# Designing a nanobody against a DNA-packaging protein

Target, a DNA-packaging protein: MAETSNIDKIIADLGANYKDDKEVLSEILEEVSSIASDISNRQKEDIKLFPYIKKATKAIYLSRGAEGLTNRNEGSISTSFEDIIEKLRNDIIKSGLRRIK

Starting nanobody (both chains are numbered sequentially): EVQLVESGGGLVQPGGSLRLSCTTSTSSFSRYLMGWYRQAPGKQRELVASILYSGITKYADSMKGRFTISRDNARNTVFLEMNNLTTEDTAVYYCNAKRYTGLGGVLNYWGQGTQVTVSS

Here is the predicted structure of the unmutated complex.
């Protein structure tokens, strides 16, 4: 239930043109959710994590080197998965969402 | 604790190919961002390719098309296939595993590296 709703929110945020990538986005979403759970010590379905999970999921998806869109083209300087996940980590910590183990 | 063991380096002529392997010791292989980095003499270590547990990959721009990262999750192994090698590819290649945590920070593990030398 919640995963389906979360993926639909991501697709809505990206735009209808990305509807055909739902399966890929869902795989990324699941993995990013697990990473966010590790960072926060919360369940990966915790709704408080979703804004950060969504942002990182979109960033990973857009950084894959998927072509076909000539929007900002080569824009981003730091497009590695490492940079994206580090930002996710910092955002979660800065937002006070980390639970003490 | 994670141990990473690289193999597959060596001496190869220009235009040649090599396949690097990295086997990990962790039972939590799915929790790690895996990647290959390289460091040539006098240069900074640079990312070559990264791979998520789901198999989604990202390559440094200069290496797309010649290098292929892949993984075998059943054997806790990550590979780097390198084709059409040139002398510019001469470097020590490092396997990397990162796990992002809150309190403990980023757990960052490196192998000892495997030398790749491209020389005629």
């Amino acid at each position: 239930m919640a995963e389906t709703s979360n993926i639909d929110k991501i697709i809505a945020d990206l735009g209808a043109n990305y509807k055909d990538d739902k399966e890929v986005l869902s795989e990324i979403l699941e993995e990013v959710s697990s990473i966010a759970s590790d960072i926060s010590n919360r369940q990966k379905e915790d709704i408080k994590l979703f804004p950060y999970i969504k942002k990182a999921t979109k960033a990973i998806y857009l950084s894959r080197g998927a072509e076909g869109l000539t929007n900002r083209n080569e824009g981003s300087i730091s497009t590695s998965f490492e940079d994206i996940i580090e930002k996710l980590r910092n955002d979660i910590i800065k937002s006070g969402l980390r639970r003490i183990k | 604790e994670v141990q990473l063991v690289e193999s597959g380096g060596g001496l190869v002529q220009p235009g040649g190919s090599l396949r690097l392997s990295c086997t990990t010791s962790t039972s939590s292989f799915s929790r790690y961002l895996m990647g290959w980095y390289r460091q040539a003499p006098g240069k900074q270590r640079e990312l070559v390719a990264s791979i998520l547990y789901s198999g989604i990959t990202k390559y440094a721009d200069s290496m797309k098309g010649r290098f292929t990262i892949s993984r075998d999750n059943a054997r806790n192994t990550v590979f780097l296939e390198m084709n059409n090698l040139t002398t510019e590819d001469t470097a020590v290649y490092y396997c990397n595993a990162k796990r992002y945590t809150g309190l403990g920070g980023v757990l960052n593990y490196w192998g000892q590296g495997t030398q790749v030398t491209v020389s005629s």

All structures and binding effects here come from computation, not measurement.

## Candidate 1: R99→I + G102→K

For this binder, R99→I + G102→K is predicted to hinder binding severely, with no reliable pose. In the starting design, our first reference, the binder's CDR3 residue R99 forms a salt bridge with target D38, while the G102 backbone hydrogen-bonds to target I39, R89 and R98. Isoleucine cannot pair with an acid, and lysine brings bulk and positive charge near target arginines. Either could be responsible.

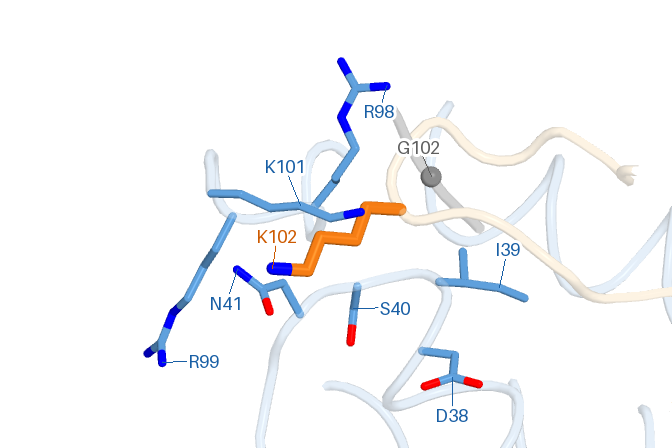
G102→K laid onto the earlier pose near target I39 and R98, with the old side chain gray, the new orange and target residues blue. The close-ups each come from a single predicted structure, whose polar contacts are dashed; the text goes by what most predictions agree on, which may be fewer bonds.

## Candidate 2: K58→H + L103→Y

Compared with the reference, the binder carrying K58→H + L103→Y shows a large predicted loss of affinity. Binder K58 in CDR2 rests against target S63 and F81, and L103 in CDR3 against target R98. Both become rings, but without a trustworthy pose the contacts cannot tell us what goes wrong.

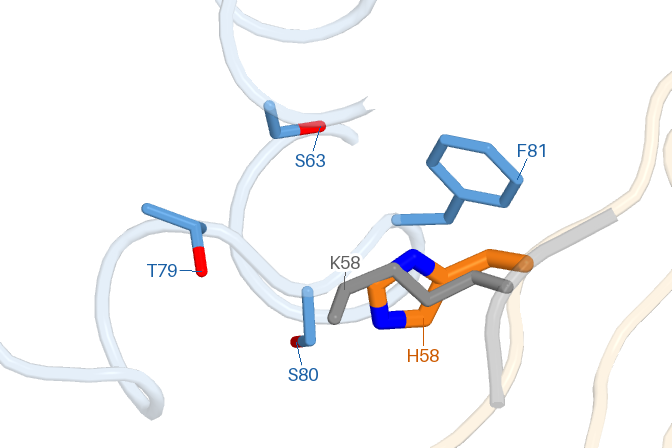
K58→H beside target S63, T79, S80 and F81.

## Candidate 3: I56→L + K58→Q

With I56→L + K58→Q, the binder's predicted hold on the target tightens. In CDR2, L56 keeps the contacts with target I28 and R64 and also reaches F81. Q58 gives up target S63, lies against S80 and F81, and hydrogen-bonds to the backbone of T79 and F81. A neutral amide can both donate and accept hydrogen bonds, which plausibly suits this exposed backbone. The substitutions share the credit, and both enter the reference.

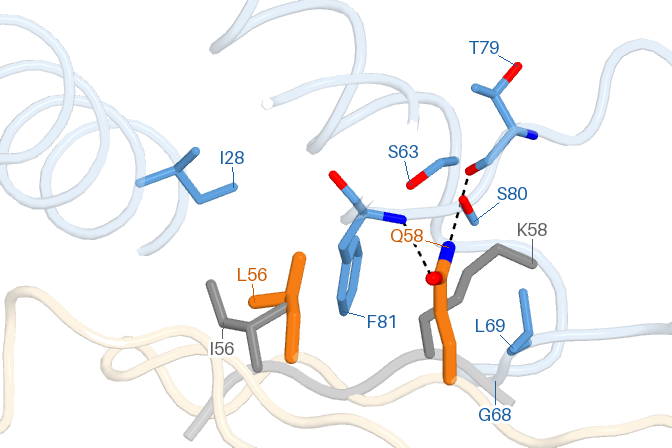
I56→L and K58→Q among target I28, T79, S80 and F81.

## Candidate 4: Y100→R + G105→K

With Y100→R + G105→K in place, predicted binding falls sharply, and no dependable complex emerges. The ring of binder Y100 lies among target I39, I85, E86 and R89, while G105 only grazes R89. Two new positive charges near that target arginine may be repelled, and a partly hydrophobic site loses its ring.

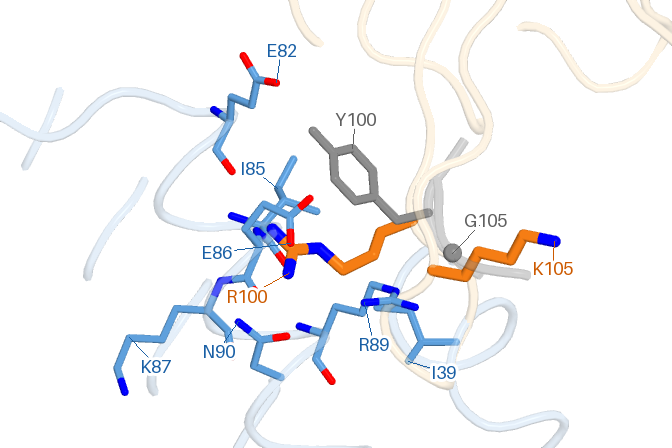
Y100→R and G105→K laid onto the earlier pose near target I85, E86 and R89.

## Candidate 5: L52→V + T101→Y

L52→V + T101→Y is expected to hinder binding greatly, and the binder's placement becomes uncertain. Its CDR2 residue L52 touches target E31, I60 and F81, which the shorter valine may struggle to reach. Binder T101 hydrogen-bonds to target R89 through its backbone. Tyrosine could do the same in principle, though its bulk might disturb the loop.

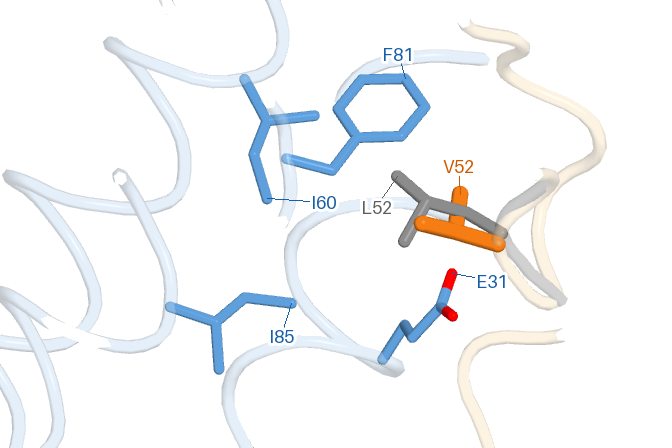
L52→V laid onto the earlier pose beside target E31, I60 and F81.

## Candidate 6: S30→G + L33→G

The binder carrying S30→G + L33→G shows a steep computed drop in affinity and no credible pose. In CDR1, S30 only brushes target E31, whereas L33 sits against target F81 and E82. Losing the leucine's nonpolar surface is a likely cost, although the added glycines may also make the loop too flexible.

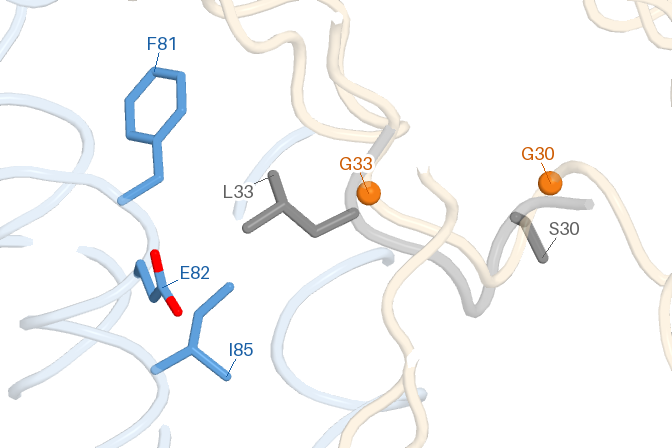
S30→G and L33→G laid onto the earlier pose, with target F81, E82 and I85.

## Candidate 7: L52→R + G102→N

With L52→R + G102→N, the modelled hold loosens greatly, leaving no reliable structure. Arginine puts a charge where binder L52 meets the hydrophobic target residues I60 and F81. Asparagine adds a side chain where the G102 backbone comes close enough to bond with target I39 and R89. Poor charge burial and crowding are both possible explanations.

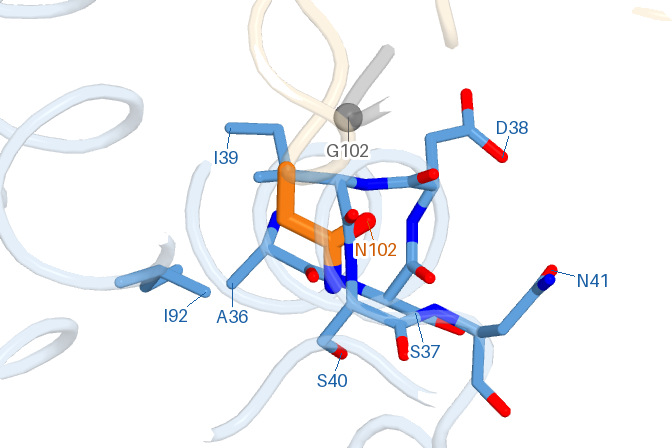
G102→N laid onto the earlier pose near target D38, I39 and S40.

## Candidate 8: Y100→F + L103→Y

With Y100→F + L103→Y in place, predicted binding rises. Binder F100 keeps target I85, E86 and R89 and trades I39 for E82, so the tyrosine hydroxyl appears dispensable. Y103 spreads from target R98 to I100, as a broad ring can. The binder's G102 backbone also switches a hydrogen bond from target R89 to R98.

Both substitutions are carried forward. L103→Y also appeared in candidate 2, which suggests that K58→H was the liability there, although the backgrounds differ.

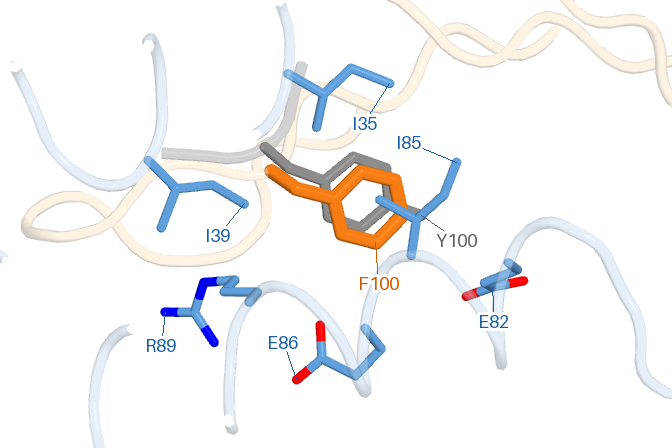
Y100→F among target I39, E82, I85, E86 and R89.

## Candidate 9: L52→V + F100→D

For this binder, L52→V + F100→D is predicted to hinder binding badly, and no pose can be trusted. Valine again shortens the binder's reach toward target I60 and F81. Aspartate replaces the ring against target I85 with a negative charge between target E82 and E86, where repulsion may outweigh any attraction to R89.

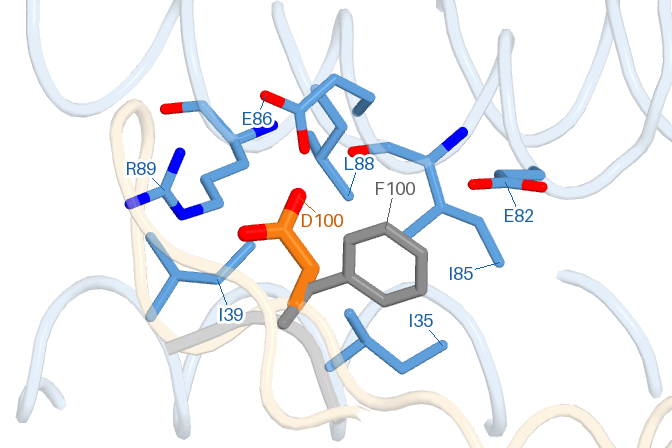
F100→D laid onto the earlier pose near target E82, I85, E86 and R89.

## Candidate 10: L52→W + Y53→K

Relative to the reference, L52→W + Y53→K brings a predicted loss of affinity. Binder W52 keeps target E31 and F81 and exchanges I60 for I35 and I85. K53 still touches target E31 and hydrogen-bonds to S34, but lacks the tyrosine's backbone bond to E31.

Elsewhere, binder T57, K64 and G102 gain contacts with target R64, E67 and R89 respectively, while binder S54 leaves E27 and F100 leaves R89. The large indole may reseat the binder, so new contacts need not mean a better fit.

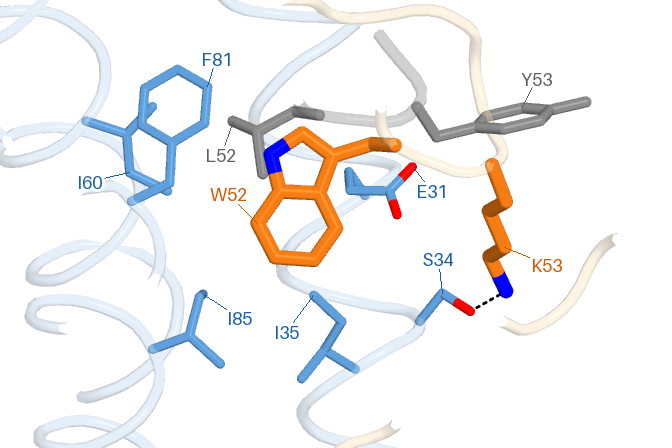
L52→W and Y53→K beside target E31, S34, I35 and F81.

## Candidate 11: T57→A + Q58→R

With T57→A + Q58→R, the expected hold loosens drastically, and the pose is unresolved. Binder T57 makes only glancing contact with target G65 and F81. Q58 bonds to the backbone of target T79 and F81, so suspicion falls on the longer, charged arginine, which cannot reproduce the amide's bonding pattern.

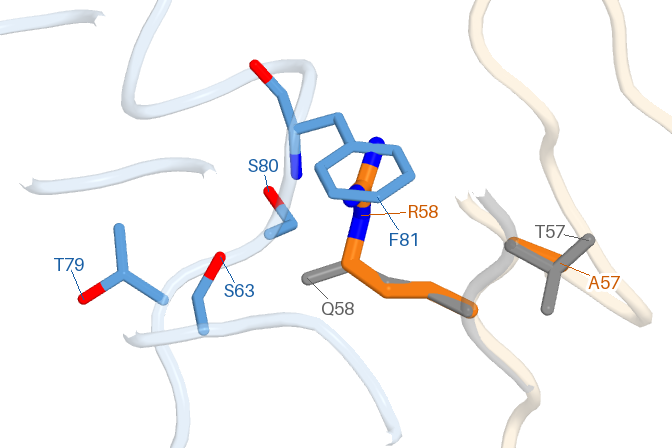
T57→A and Q58→R laid onto the earlier pose near target T79, S80 and F81.

## Candidate 12: L56→I + Y103→L

With L56→I + Y103→L in place, computed binding falls steeply. Both positions revert to their starting residues. Binder I56 keeps target I28 but loses R64 and F81, while L103 loses target I100 and scarcely meets R98.

The pose shifts: binder L52 leaves target I60, S54 leaves E27, and R99 loses its salt bridge with D38. A new bridge between binder K98 and target E82 apparently cannot compensate.

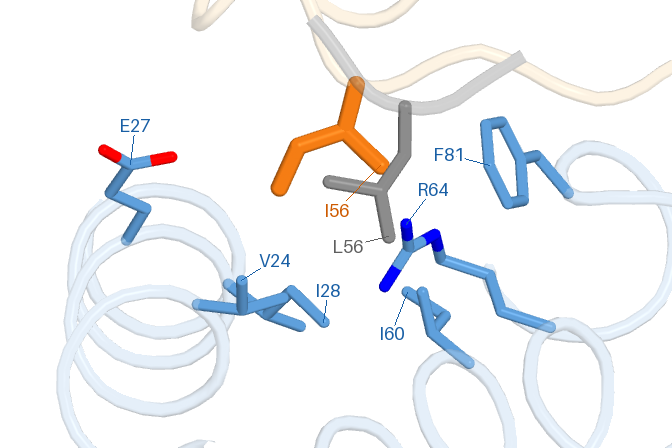
L56→I among target I28, R64 and F81.

## Candidate 13: L56→Q + G102→I

L56→Q + G102→I is predicted to hinder binding heavily, with no convincing complex. Glutamine puts a polar group where binder L56 meets target I28, R64 and F81. Branched isoleucine may crowd the close approach of the G102 backbone to target I39 and R98. Every replacement of this glycine so far has fared badly, though always alongside another substitution.

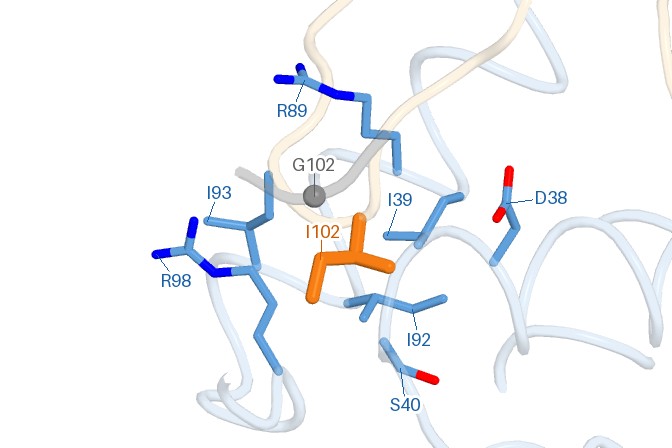
G102→I laid onto the earlier pose near target I39, R89 and R98.

## Candidate 14: L56→I + Y103→G

Against the reference, the binder carrying L56→I + Y103→G shows a predicted loss of affinity. Binder I56 retains target I28 and R64 but misses F81, and G103 loses target I100 and hardly touches R98. Binder F100 leaves target R89, while K98 gains a salt bridge with E82.

The loss is smaller than in candidate 12, which differs only at position 103. In this background glycine does better than leucine, so side-chain size alone cannot explain the position.

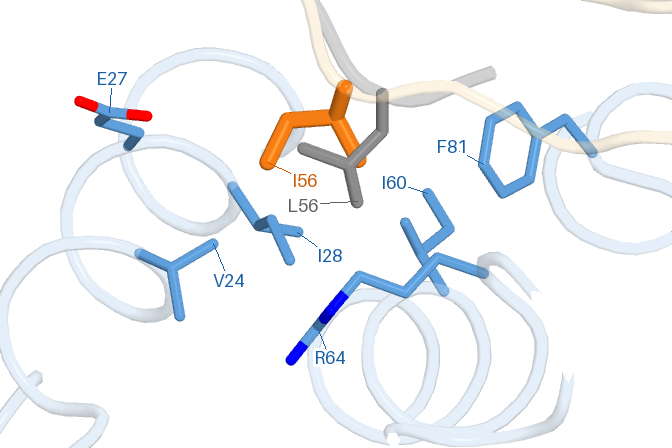
L56→I beside target E27, I28, R64 and F81.

## Candidate 15: R99→S + F100→R

With R99→S + F100→R, the modelled hold loosens markedly, and the binder finds no dependable placement. Serine cannot maintain the salt bridge from binder R99 to target D38. Arginine replaces the ring against target I85 with a positive charge beside R89. Either could disrupt this stretch of CDR3.

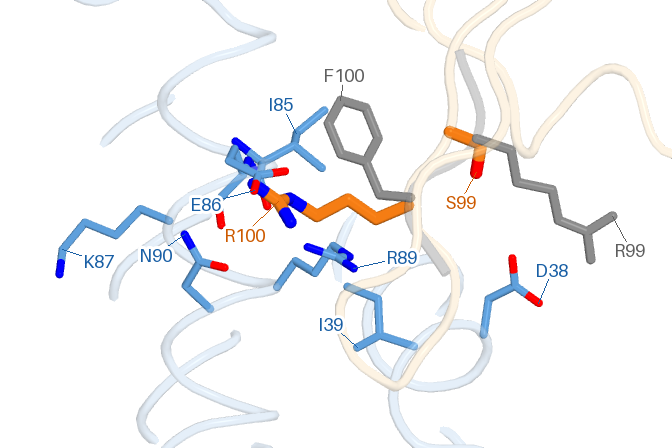
R99→S and F100→R laid onto the earlier pose near target D38, I85 and R89.

## Candidate 16: R31→Y + S50→V

With R31→Y + S50→V in place, predicted binding falls a long way, and the pose is unreliable. Binder R31 in CDR1 forms a salt bridge with target D38, which neutral tyrosine cannot supply. Binder S50 only skims target F81, though valine could still crowd the base of CDR2.

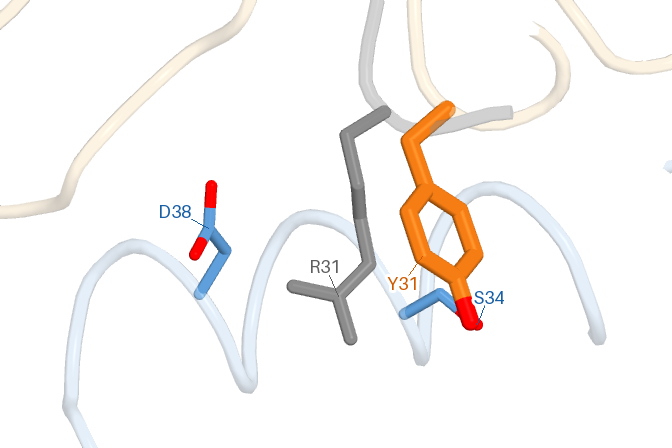
R31→Y laid onto the earlier pose beside target S34 and D38.

## Candidate 17: Y53→P + S54→H

For this binder, Y53→P + S54→H is predicted to help binding. Proline has no backbone NH, and P53 gives up the tyrosine's hydrogen bond to target E31, only brushing E31 and I35. H54 keeps the serine's backbone and side-chain bonds to E31, and lies against target E30 and E31 instead of E27.

The backbones of binder G55 and L56 now bond to E31 too, and L56 rests against it, while L52 leaves target I60. Proline may shape the turn so that it cradles this carboxylate, but the two effects cannot be separated. The pair joins the reference.

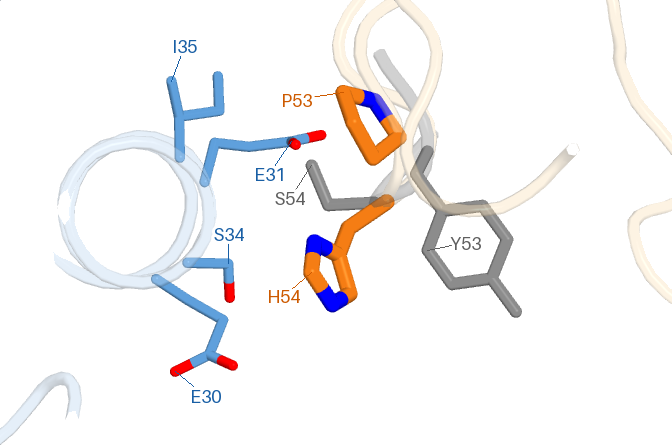
Y53→P and S54→H near target E30, E31 and I35, with the old binder laid onto the new pose.

## Candidate 18: K98→L + G105→E

The binder carrying K98→L + G105→E shows a large computed loss of affinity. In CDR3, L98 still touches target E82 but cannot keep the lysine's salt bridge. E105, like the glycine, only grazes target R89 and forms no compensating ion pair. Binder H54 also loses target E30. The missing bridge is a plausible cause.

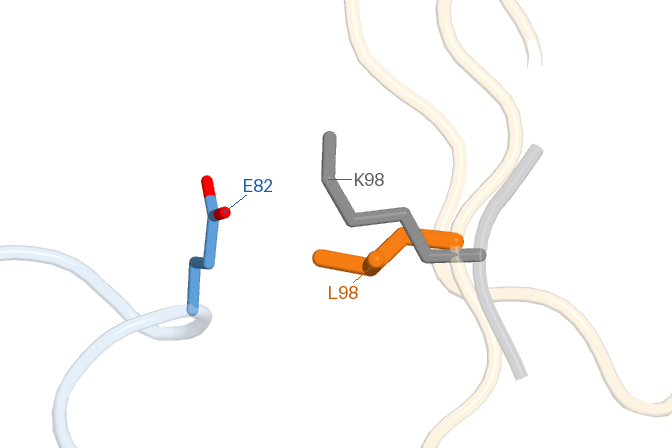
K98→L beside target E82.

## Candidate 19: K98→I + Y103→K

With K98→I + Y103→K, the predicted hold loosens. Binder I98 touches target E82 without a salt bridge, and K103 loses target I100 and makes little contact with the like-charged R98. Binder F100 gains target I39. The decline is milder than in candidate 18, so the lost bridge probably does not explain all of that larger drop.

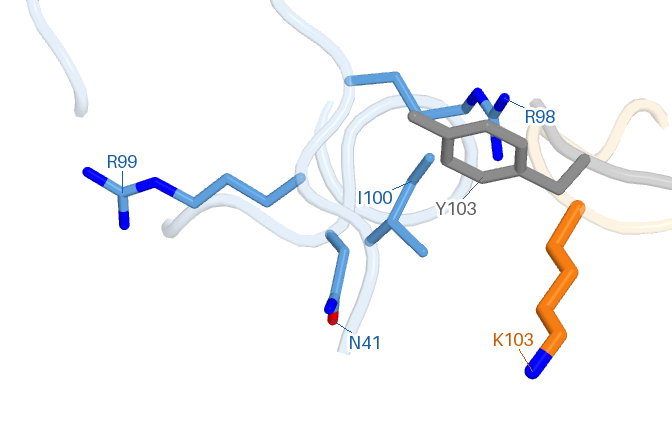
Y103→K near target R98 and I100.

## The final design and what the target wants

The best design overall is candidate 17, which carries I56→L + K58→Q + Y100→F + L103→Y + Y53→P + S54→H. It is predicted to bind far better than the start, with a confidently modelled interface.

Final sequence: EVQLVESGGGLVQPGGSLRLSCTTSTSSFSRYLMGWYRQAPGKQRELVASILPHGLTQYADSMKGRFTISRDNARNTVFLEMNNLTTEDTAVYYCNAKRFTGYGGVLNYWGQGTQVTVSS

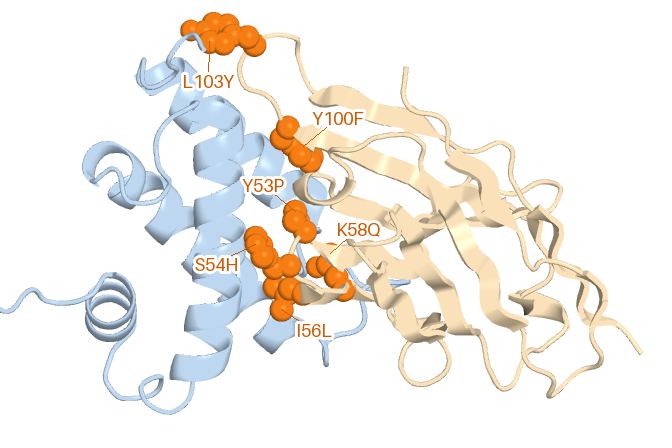
The final complex, with the target pale blue, the binder pale orange and side chains that differ from the start as orange spheres.

The predictions favor nonpolar contact around target F81, supplied by binder L33, L52 and L56, with a neutral amide at binder 58 to meet the neighboring target backbone. Target E31 is served by a CDR2 turn containing P53 and H54, with backbone hydrogen bonds from positions 54 to 56. Target D38 pairs with binder R31 and R99, despite the nearby positive charge of target K101, and target E82 pairs with binder K98.

In CDR3, the predictions favor a phenyl ring at 100 against target I85 and R89, and tyrosine at 103 across target R98 and I100. Between them, binder T101 and G102 bond through their backbones, and 102 appears best left as glycine.

They disfavor removing the salt-bridging side chains, placing a charge at binder 100 or 105, adding a side chain at 102, shrinking 33, or replacing the leucines at 52 and 56 or the glutamine at 58. Because the substitutions came in pairs, each single-position preference remains an inference.